Reshaping a helical minibinder against a Tateyamaria lipocalin

The binder covers a surface made of a long loop, the edge of a strand and a helix near the C-terminus of the target, a lipocalin family protein from Tateyamaria. This surface mixes exposed nonpolar side chains with charged ones. All structures and binding outcomes here are computed, and none is measured at the bench.

Target sequence: MRAPPVHPHRALWSGFVYRLAILSLAACTSGSLTGSDEARLLRNPTVPIGAITRFEFPRFDGRWQVVRSGAGDWPLVGFEVAGDAWRERSASGEGRAAVVTPVGTGILRLTYEDGDSRDLWVLWIDPDHNTAALGDPEGRFGFVATRDGTARADQIRAAEQVLDFNGYRTDTWASL

Starting binder, 75 residues in three helices: DLREELKSMNPEELLQEFQNYTDYIQDLLKMLESLKNLPPEERKKAEKESDKMSRELMKEFEEFMKILKEVRDEQ

Here is the predicted structure of the unmutated complex.
């Protein structure tokens, strides 16, 4: 397959700044922290993980359904975002509510009423913000979510491929 | 030769190439949003072409992700 002719533009863009950013990140992640429940984690922690670099948080508003899930320690079936308001849905009943704060590009901090918090990494989202691959660096959860009534099979496959590239194994995940 | 270029990269460089590619796709498709400023007849035709391009880009994205996974798995 012929690559698009824009390869030279990408190479020029990625030159000096791209290499400096990589070196800085490598220095910050030299520690080795393996918890007692590593065998139950959803992703291979030796694989690098990264949040998407073009994320427009205001376009994340709305109602989302989880369509693929590793479950892990967060058994969501859906969620709603309205500004900074986050409301979860779970199979067992009403889910929790939180304040959602963007703390980095594609990284959302959920702060619950009891002071508990969780960082949600948007690993990929399609350009129209209808299908998202979601997870965290520790691999404690992972899922593909879509907006109600807009699921496209090609976007769901792409989200699963992104999760796999980020160290998850999605071939055994449940469809919801 | 994309596959050989990717094989020369370490895992962190592969992640950066993934991010560069998704940024490229986002920028390209965002440029297509300006088509909403066209007159109605031209806009309808442009929207059909934009929908077709979006699906073709997603096919290319899936193929790119396949190659990335294969290269990563060989490491």
């Amino acid at each position: 397959m012929r690559a698009p002719p824009v390869h030279p533009h990408r190479a020029l863009w990625s030159g000096f700044v791209y290499r400096l950013a990589i070196l800085s990140l490598a220095a910050c992640t030299s520690g080795s922290l393996t918890g007692s429940d590593e065998a139950r984690l959803l992703r291979n922690p030796t694989v690098p993980i990264g949040a998407i670099t073009r994320f427009e948080f205001p376009r994340f508003d709305g109602r989302w359904q989880v369509v693929r899930s590793g479950a892990g320690d967060w058994p969501l079936v859906g969620f709603e975002v309205a500004g900074d308001a986050w409301r979860e849905r779970s199979a067992s009943g009403e889910g929790r509510a939180a304040v959602v704060t963007p703390v980095g590009t594609g990284i959302l901090r959920l702060t619950y009423e009891d002071g508990d918090s969780r960082d949600l990494w948007v690993l990929w989202i399609d350009p129209d913000h209808n299908t998202a691959a979601l997870g965290d660096p520790e691999g404690r959860f992972g899922f593909v979510a879509t907006r109600d009534g807009t699921a496209r099979a090609d976007q769901i496959r792409a989200a699963e491929q992104v999760l796999d590239f980020n160290g998850y194994r999605t071939d055994t995940w449940a469809s919801l | 030769d994309l596959r050989e270029e990717l094989k020369s990269m370490n895992p962190e460089e592969l992640l950066q190439e993934f991010q560069n590619y998704t940024d490229y796709i986002q920028d390209l498709l965002k440029m297509l949003e300006s088509l909403k400023n066209l007159p109605p007849e031209e806009r309808k035709k442009a929207e059909k072409e934009s929908d077709k391009m979006s699906r073709e880009l997603m096919k290319e994205f899936e193929e790119f992700m396949k190659i990335l996974k294969e290269v990563r798995d060989e490491q």

Each step makes one substitution in the parent sequence, meaning the best design so far.

Step 1. Glu12 to Thr changes a helix 2 residue that rests against the target's Pro48. The binder with Thr12 should bind about as avidly as the parent sequence. The shorter threonine only grazes the proline, so close contact here seems dispensable. Glu12 stays.

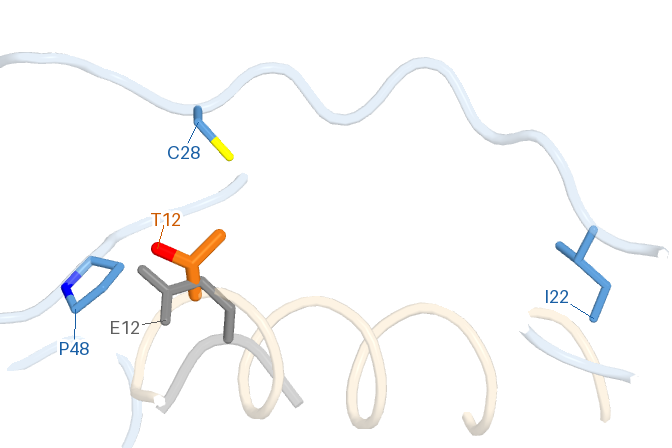
Glu12 to Thr near target Ile22, Cys28 and Pro48, with the old side chain gray, the new one orange and target residues blue. Dashes in these pictures mark polar contacts in a single prediction; the text goes by what most predictions agree on, which may be fewer bonds.

Step 2. Asp23 to Asn alters a helix 2 residue that hydrogen bonds to target Thr53 and lies against Arg54. With Asn23 introduced, predicted affinity holds steady. The amide keeps both interactions, suggesting that they need no negative charge, although binder Gln26 stops packing against Arg54. Asp23 stays.

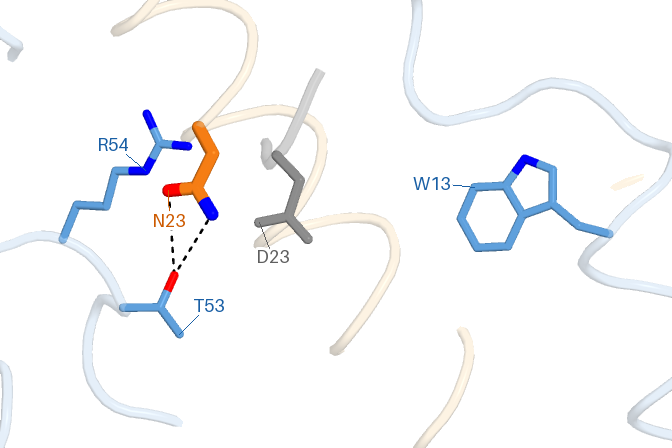
Asp23 to Asn beside target Trp13, Thr53 and Arg54.

Step 3. Glu17 to Gln neutralizes a helix 2 residue with no lasting target contact. The variant is predicted to perform on par with the parent sequence. Gln17 finds no partner either. The binder shifts, bringing its Glu60 against target His9 and its Lys69 against Asp164, without evident benefit. Glu17 stays.

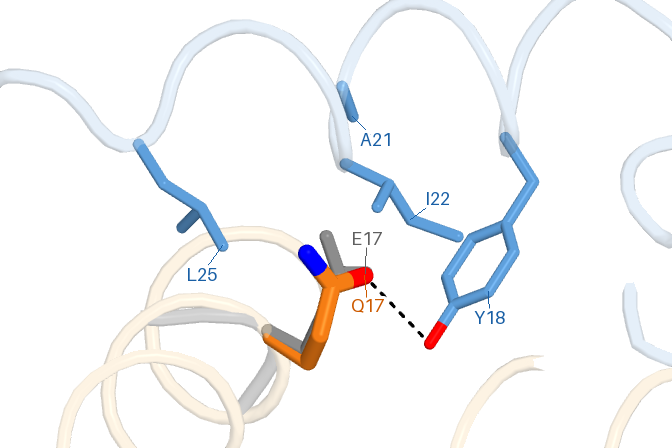
Glu17 to Gln near target Tyr18, Ala21, Ile22 and Leu25, with the old binder overlaid on the new pose.

Step 4. Ser50 to Tyr enlarges a helix 3 residue that has no stable partner on the target. After this substitution, the binder is expected to hold on more tightly than the parent sequence does. Tyr50 hydrogen bonds to target Asp128, probably because the ring carries its hydroxyl to a carboxylate that serine cannot reach. Tyr50 is carried forward.

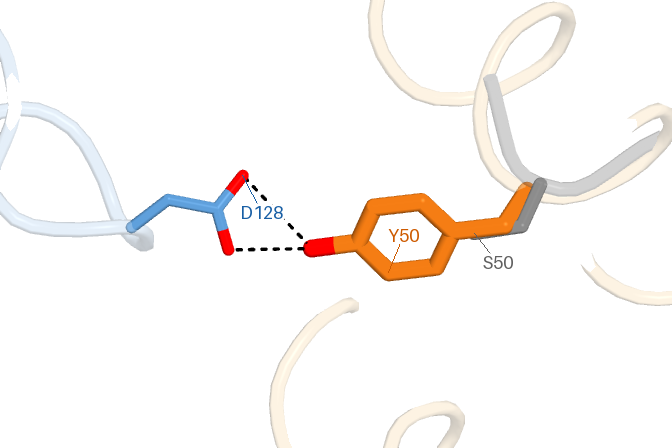
Ser50 to Tyr beside target Asp128, with the old binder overlaid.

Step 5. Glu17 to Arg reverses the charge at that noncontacting helix 2 position. This binder should bind less avidly than the parent sequence. Arg17 makes no consistent contact, and the binder adopts a different pose. Losing the negative charge is unlikely to be the whole cause, since glutamine is tolerated. Glu17 stays.

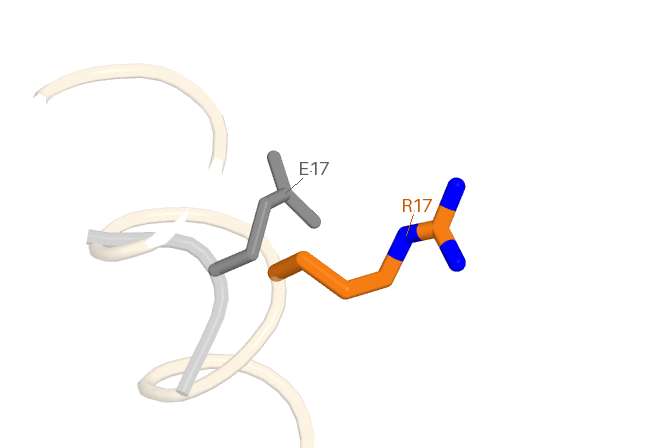
Glu17 to Arg, with the old binder overlaid and no target residue close enough to draw.

Step 6. Lys7 to Leu replaces a helix 1 charge that does not engage the target. With leucine in place, computed affinity is essentially unchanged. Leu7 also stays clear of the target, so its nonpolar surface presumably has nothing there to bury against. Lys7 stays.

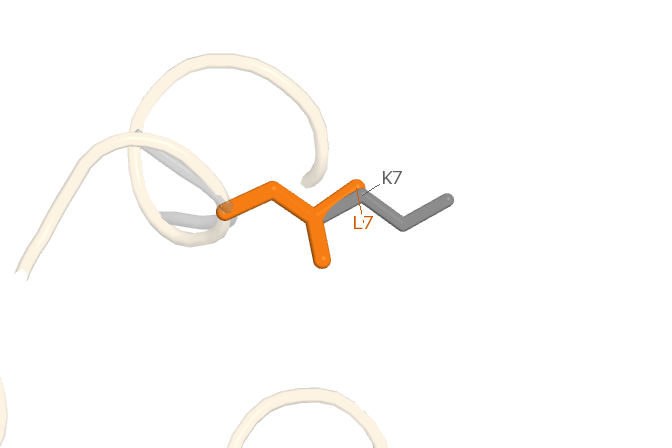
Lys7 to Leu, with the old binder overlaid and no target residue nearby.

Step 7. Met53 to Lys adds a charge in helix 3, where methionine has no regular target contact. The Lys53 variant is modelled as performing about as well as the parent sequence. Lysine gains no partner, which fits a position outside the interface. Met53 stays.

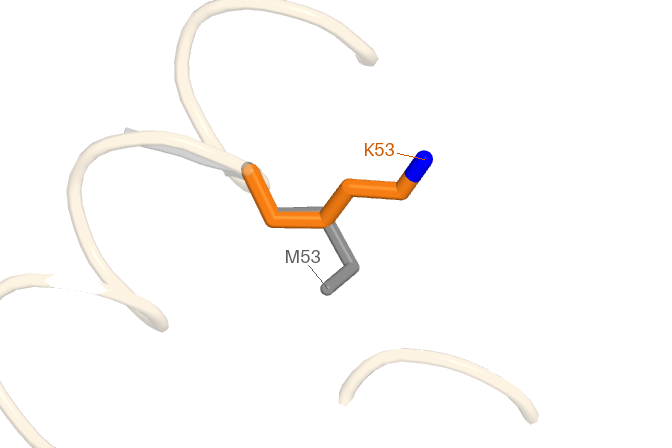
Met53 to Lys, with the old binder overlaid and no target residue within range.

Step 8. Asp27 to Pro removes the helix 2 carboxylate that forms a salt bridge with target Arg54. The binder is predicted to hold on about as tightly as before. Pro27 packs against Arg54, while binder Gln26 loses its hold on that residue. Other gains may compensate: binder Asp23 makes a backbone hydrogen bond with Arg54, and binder Phe18 and Met58 reach target Trp124 and Gln155, respectively. Proline usually strains a helix, so I would not generalize from this. Asp27 stays.

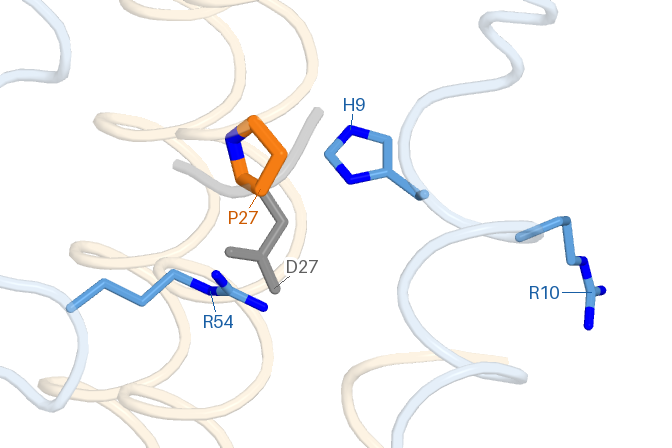
Asp27 to Pro beside target His9, Arg10 and Arg54.

Step 9. Glu17 to Gln returns, now alongside Tyr50, with the glutamate still lacking a partner. This binder should bind as avidly as the parent sequence. Gln17 again makes no lasting contact, and binder Phe18 settles against target Trp124 with no apparent payoff. Glu17 stays.

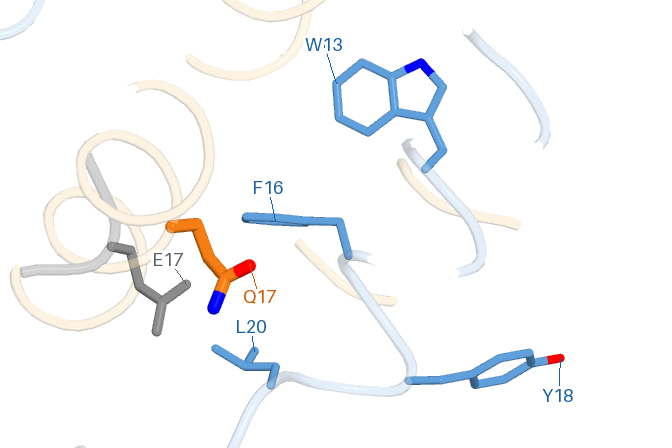
Glu17 to Gln near target Trp13, Phe16, Tyr18 and Leu20.

Step 10. Met65 to Phe changes a helix 3 residue nestled against target Gln161, Val162 and Phe165. With Phe65 introduced, predicted affinity falls sharply. The ring touches Gln161 and Phe165 but misses Val162. Binder Phe61 also loses target Trp124, and binder Leu15 loses Gly50, despite a new salt bridge from binder Lys69 to Asp164. A rigid ring probably cannot follow this surface as flexible methionine does, and so unsettles the surrounding packing. Met65 stays.

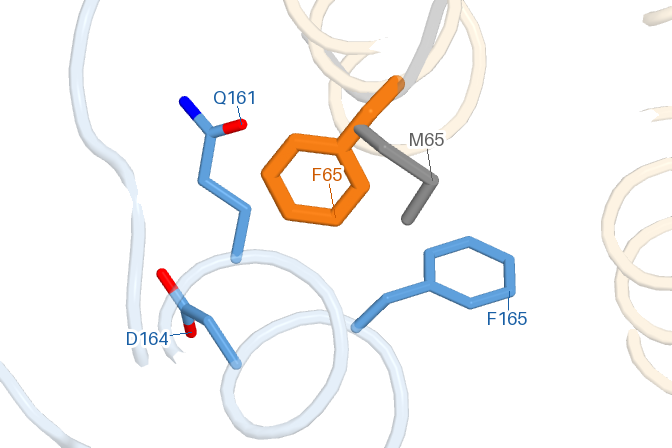
Met65 to Phe beside target Gln161, Asp164 and Phe165, with the old binder overlaid.

Step 11. Glu74 to Lys flips a charge at the end of helix 3, where glutamate has no target partner. The variant is expected to perform on par with the parent sequence. Lys74 has none either, so the sign of this charge seems to matter little. Glu74 stays.

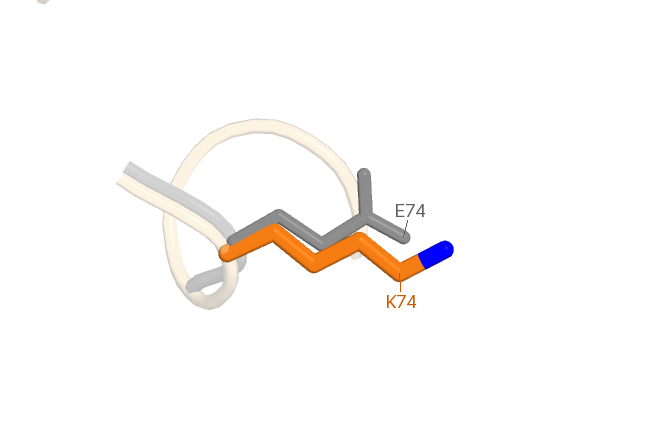
Glu74 to Lys, with the old binder overlaid and no target residue close by.

Step 12. Tyr21 to Ile swaps out a helix 2 ring that makes no persistent target contact. Afterward, the modelled grip is about as tight as that of the parent sequence. Ile21 just brushes target Leu12 and binder Phe18 meets Trp124, apparently too little to matter. Tyr21 stays.

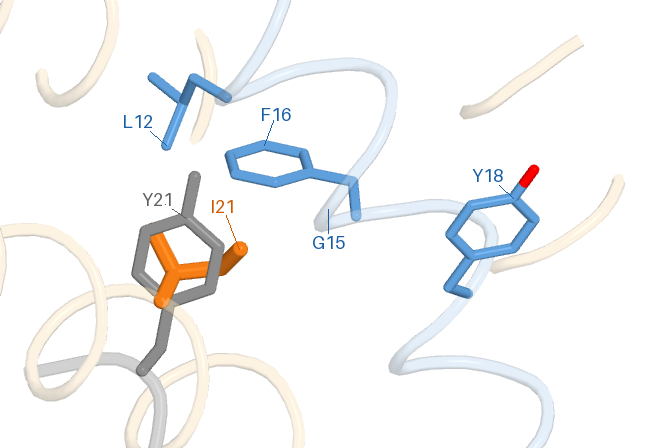
Tyr21 to Ile near target Leu12, Gly15, Phe16 and Tyr18.

Step 13. Tyr24 to Arg replaces a helix 2 ring that leans on target Pro8. The binder with Arg24 should bind about as avidly as the parent sequence. That contact disappears and the pose changes, so the Pro8 contact looks nonessential. Tyr24 stays.

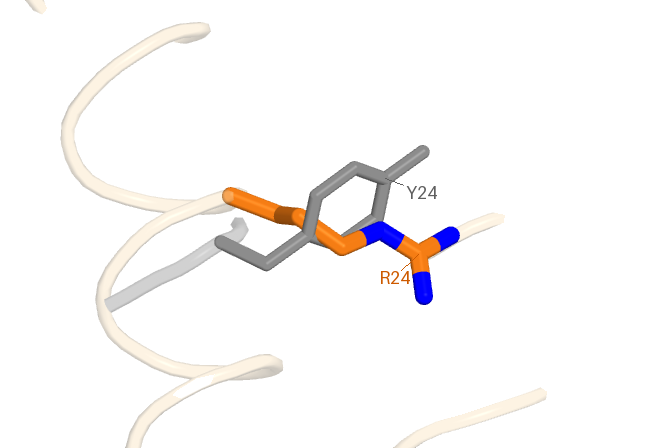
Tyr24 to Arg, with the old binder overlaid and no target residue near enough to show.

Step 14. Glu17 to Trp puts a bulky aromatic where glutamate has no firm contact. With tryptophan introduced, computed affinity drops steeply. Trp17 finds no stable partner, and the binder takes a different pose, as it does with arginine. Large side chains may disturb docking here, but the contacts do not show how. Glu17 stays.

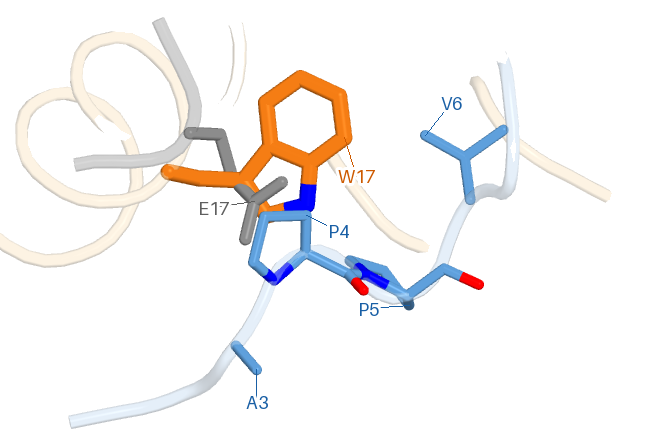
Glu17 to Trp near target Ala3, Pro4, Pro5 and Val6, with the old binder overlaid.

Step 15. Glu5 to Phe makes a noncontacting helix 1 residue aromatic. The Phe5 variant is predicted to outperform the parent sequence. The pose shifts, but the ring makes no sustained target contact in this model, so the contacts leave the gain unexplained. Phe5 is carried forward.

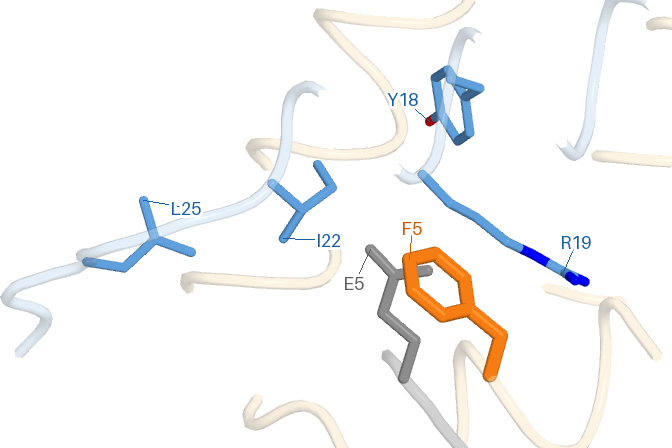
Glu5 to Phe near target Tyr18, Arg19, Ile22 and Leu25.

Step 16. Phe18 to Gln makes a helix 2 residue polar where it packs against target Val162 and Phe165. The binder is then expected to hold on more tightly than the parent sequence does. Gln18 gives up Phe165, keeps Val162 and hydrogen bonds to target Asn166. Binder Gln19 now lies against Thr53, binder Thr22 meets Ile52 and binder Ser54 hydrogen bonds to Arg152, though binder Leu15 leaves Gly50. The slimmer amide likely satisfies a polar neighbor while letting the helices seat better. Gln18 is carried forward.

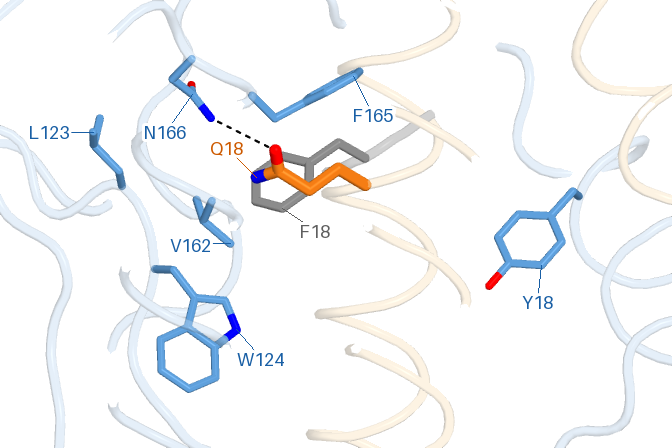
Phe18 to Gln among target Tyr18, Leu123, Trp124, Val162, Phe165 and Asn166.

Step 17. Glu12 to Gln removes the charge from the helix 2 residue resting on target Pro48. This binder should bind about as avidly as the parent sequence. Like threonine, glutamine only skims the proline, again suggesting a forgiving position. Binder Gln26 also stops packing against Arg54. Glu12 stays.

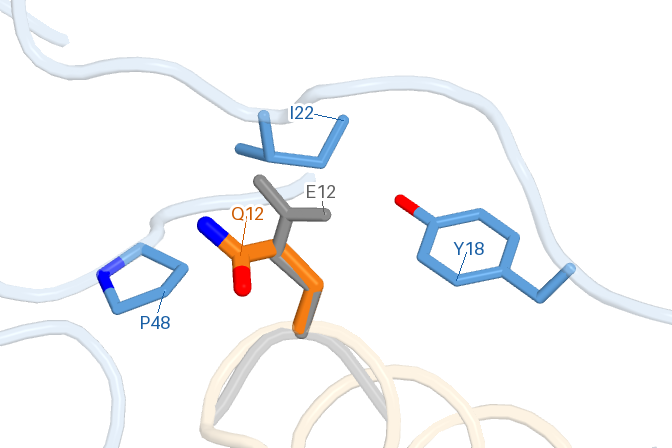
Glu12 to Gln near target Tyr18, Ile22 and Pro48, with the old binder overlaid.

The best design combines Ser50 to Tyr, Glu5 to Phe and Phe18 to Gln, and is predicted to bind far better than the starting binder. In its confidently modelled interface, binder Phe5 and Tyr21 both rest on target Tyr18, which may belatedly account for the benefit of Phe5.

Final sequence: DLREFLKSMNPEELLQEQQNYTDYIQDLLKMLESLKNLPPEERKKAEKEYDKMSRELMKEFEEFMKILKEVRDEQ

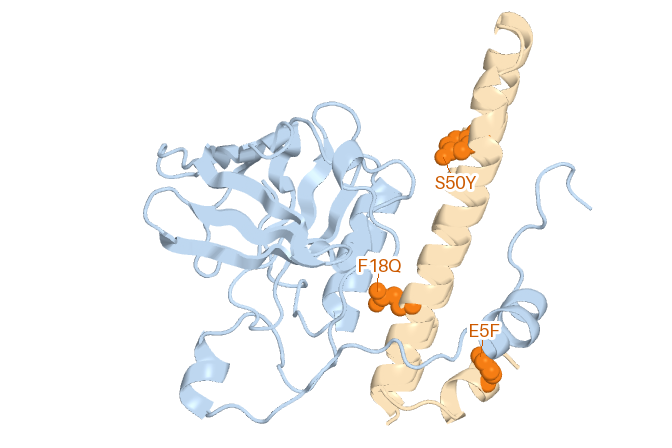
The whole final complex, with the target pale blue, the binder pale orange and the substituted side chains as orange spheres.

For this target, the predictions favor a nonpolar core of binder Leu14, Met58, Phe61, Met65 and Leu68 over target Trp124, Ala158, Val162 and Phe165, with binder Pro11 and Leu15 covering Pro48. Of these, only position 65 is tested, and it prefers flexible methionine to phenylalanine. Around the core, they favor polar groups that reach a partner, namely Gln18 for target Asn166 and Tyr50 for Asp128, along with an aromatic at position 5.

Binder Gln19, Asp23 and Gln26 supply further hydrogen bonds, while Asp27, Lys30, Glu33 and Glu62 pair with target Arg54, Glu56, Arg59 and Arg157, respectively. The charges at 23 and 27 each appear dispensable, and the other pairs are untested. The predictions argue against phenylalanine at 65 and against arginine or tryptophan at 17, even though that position makes no lasting contact with the target.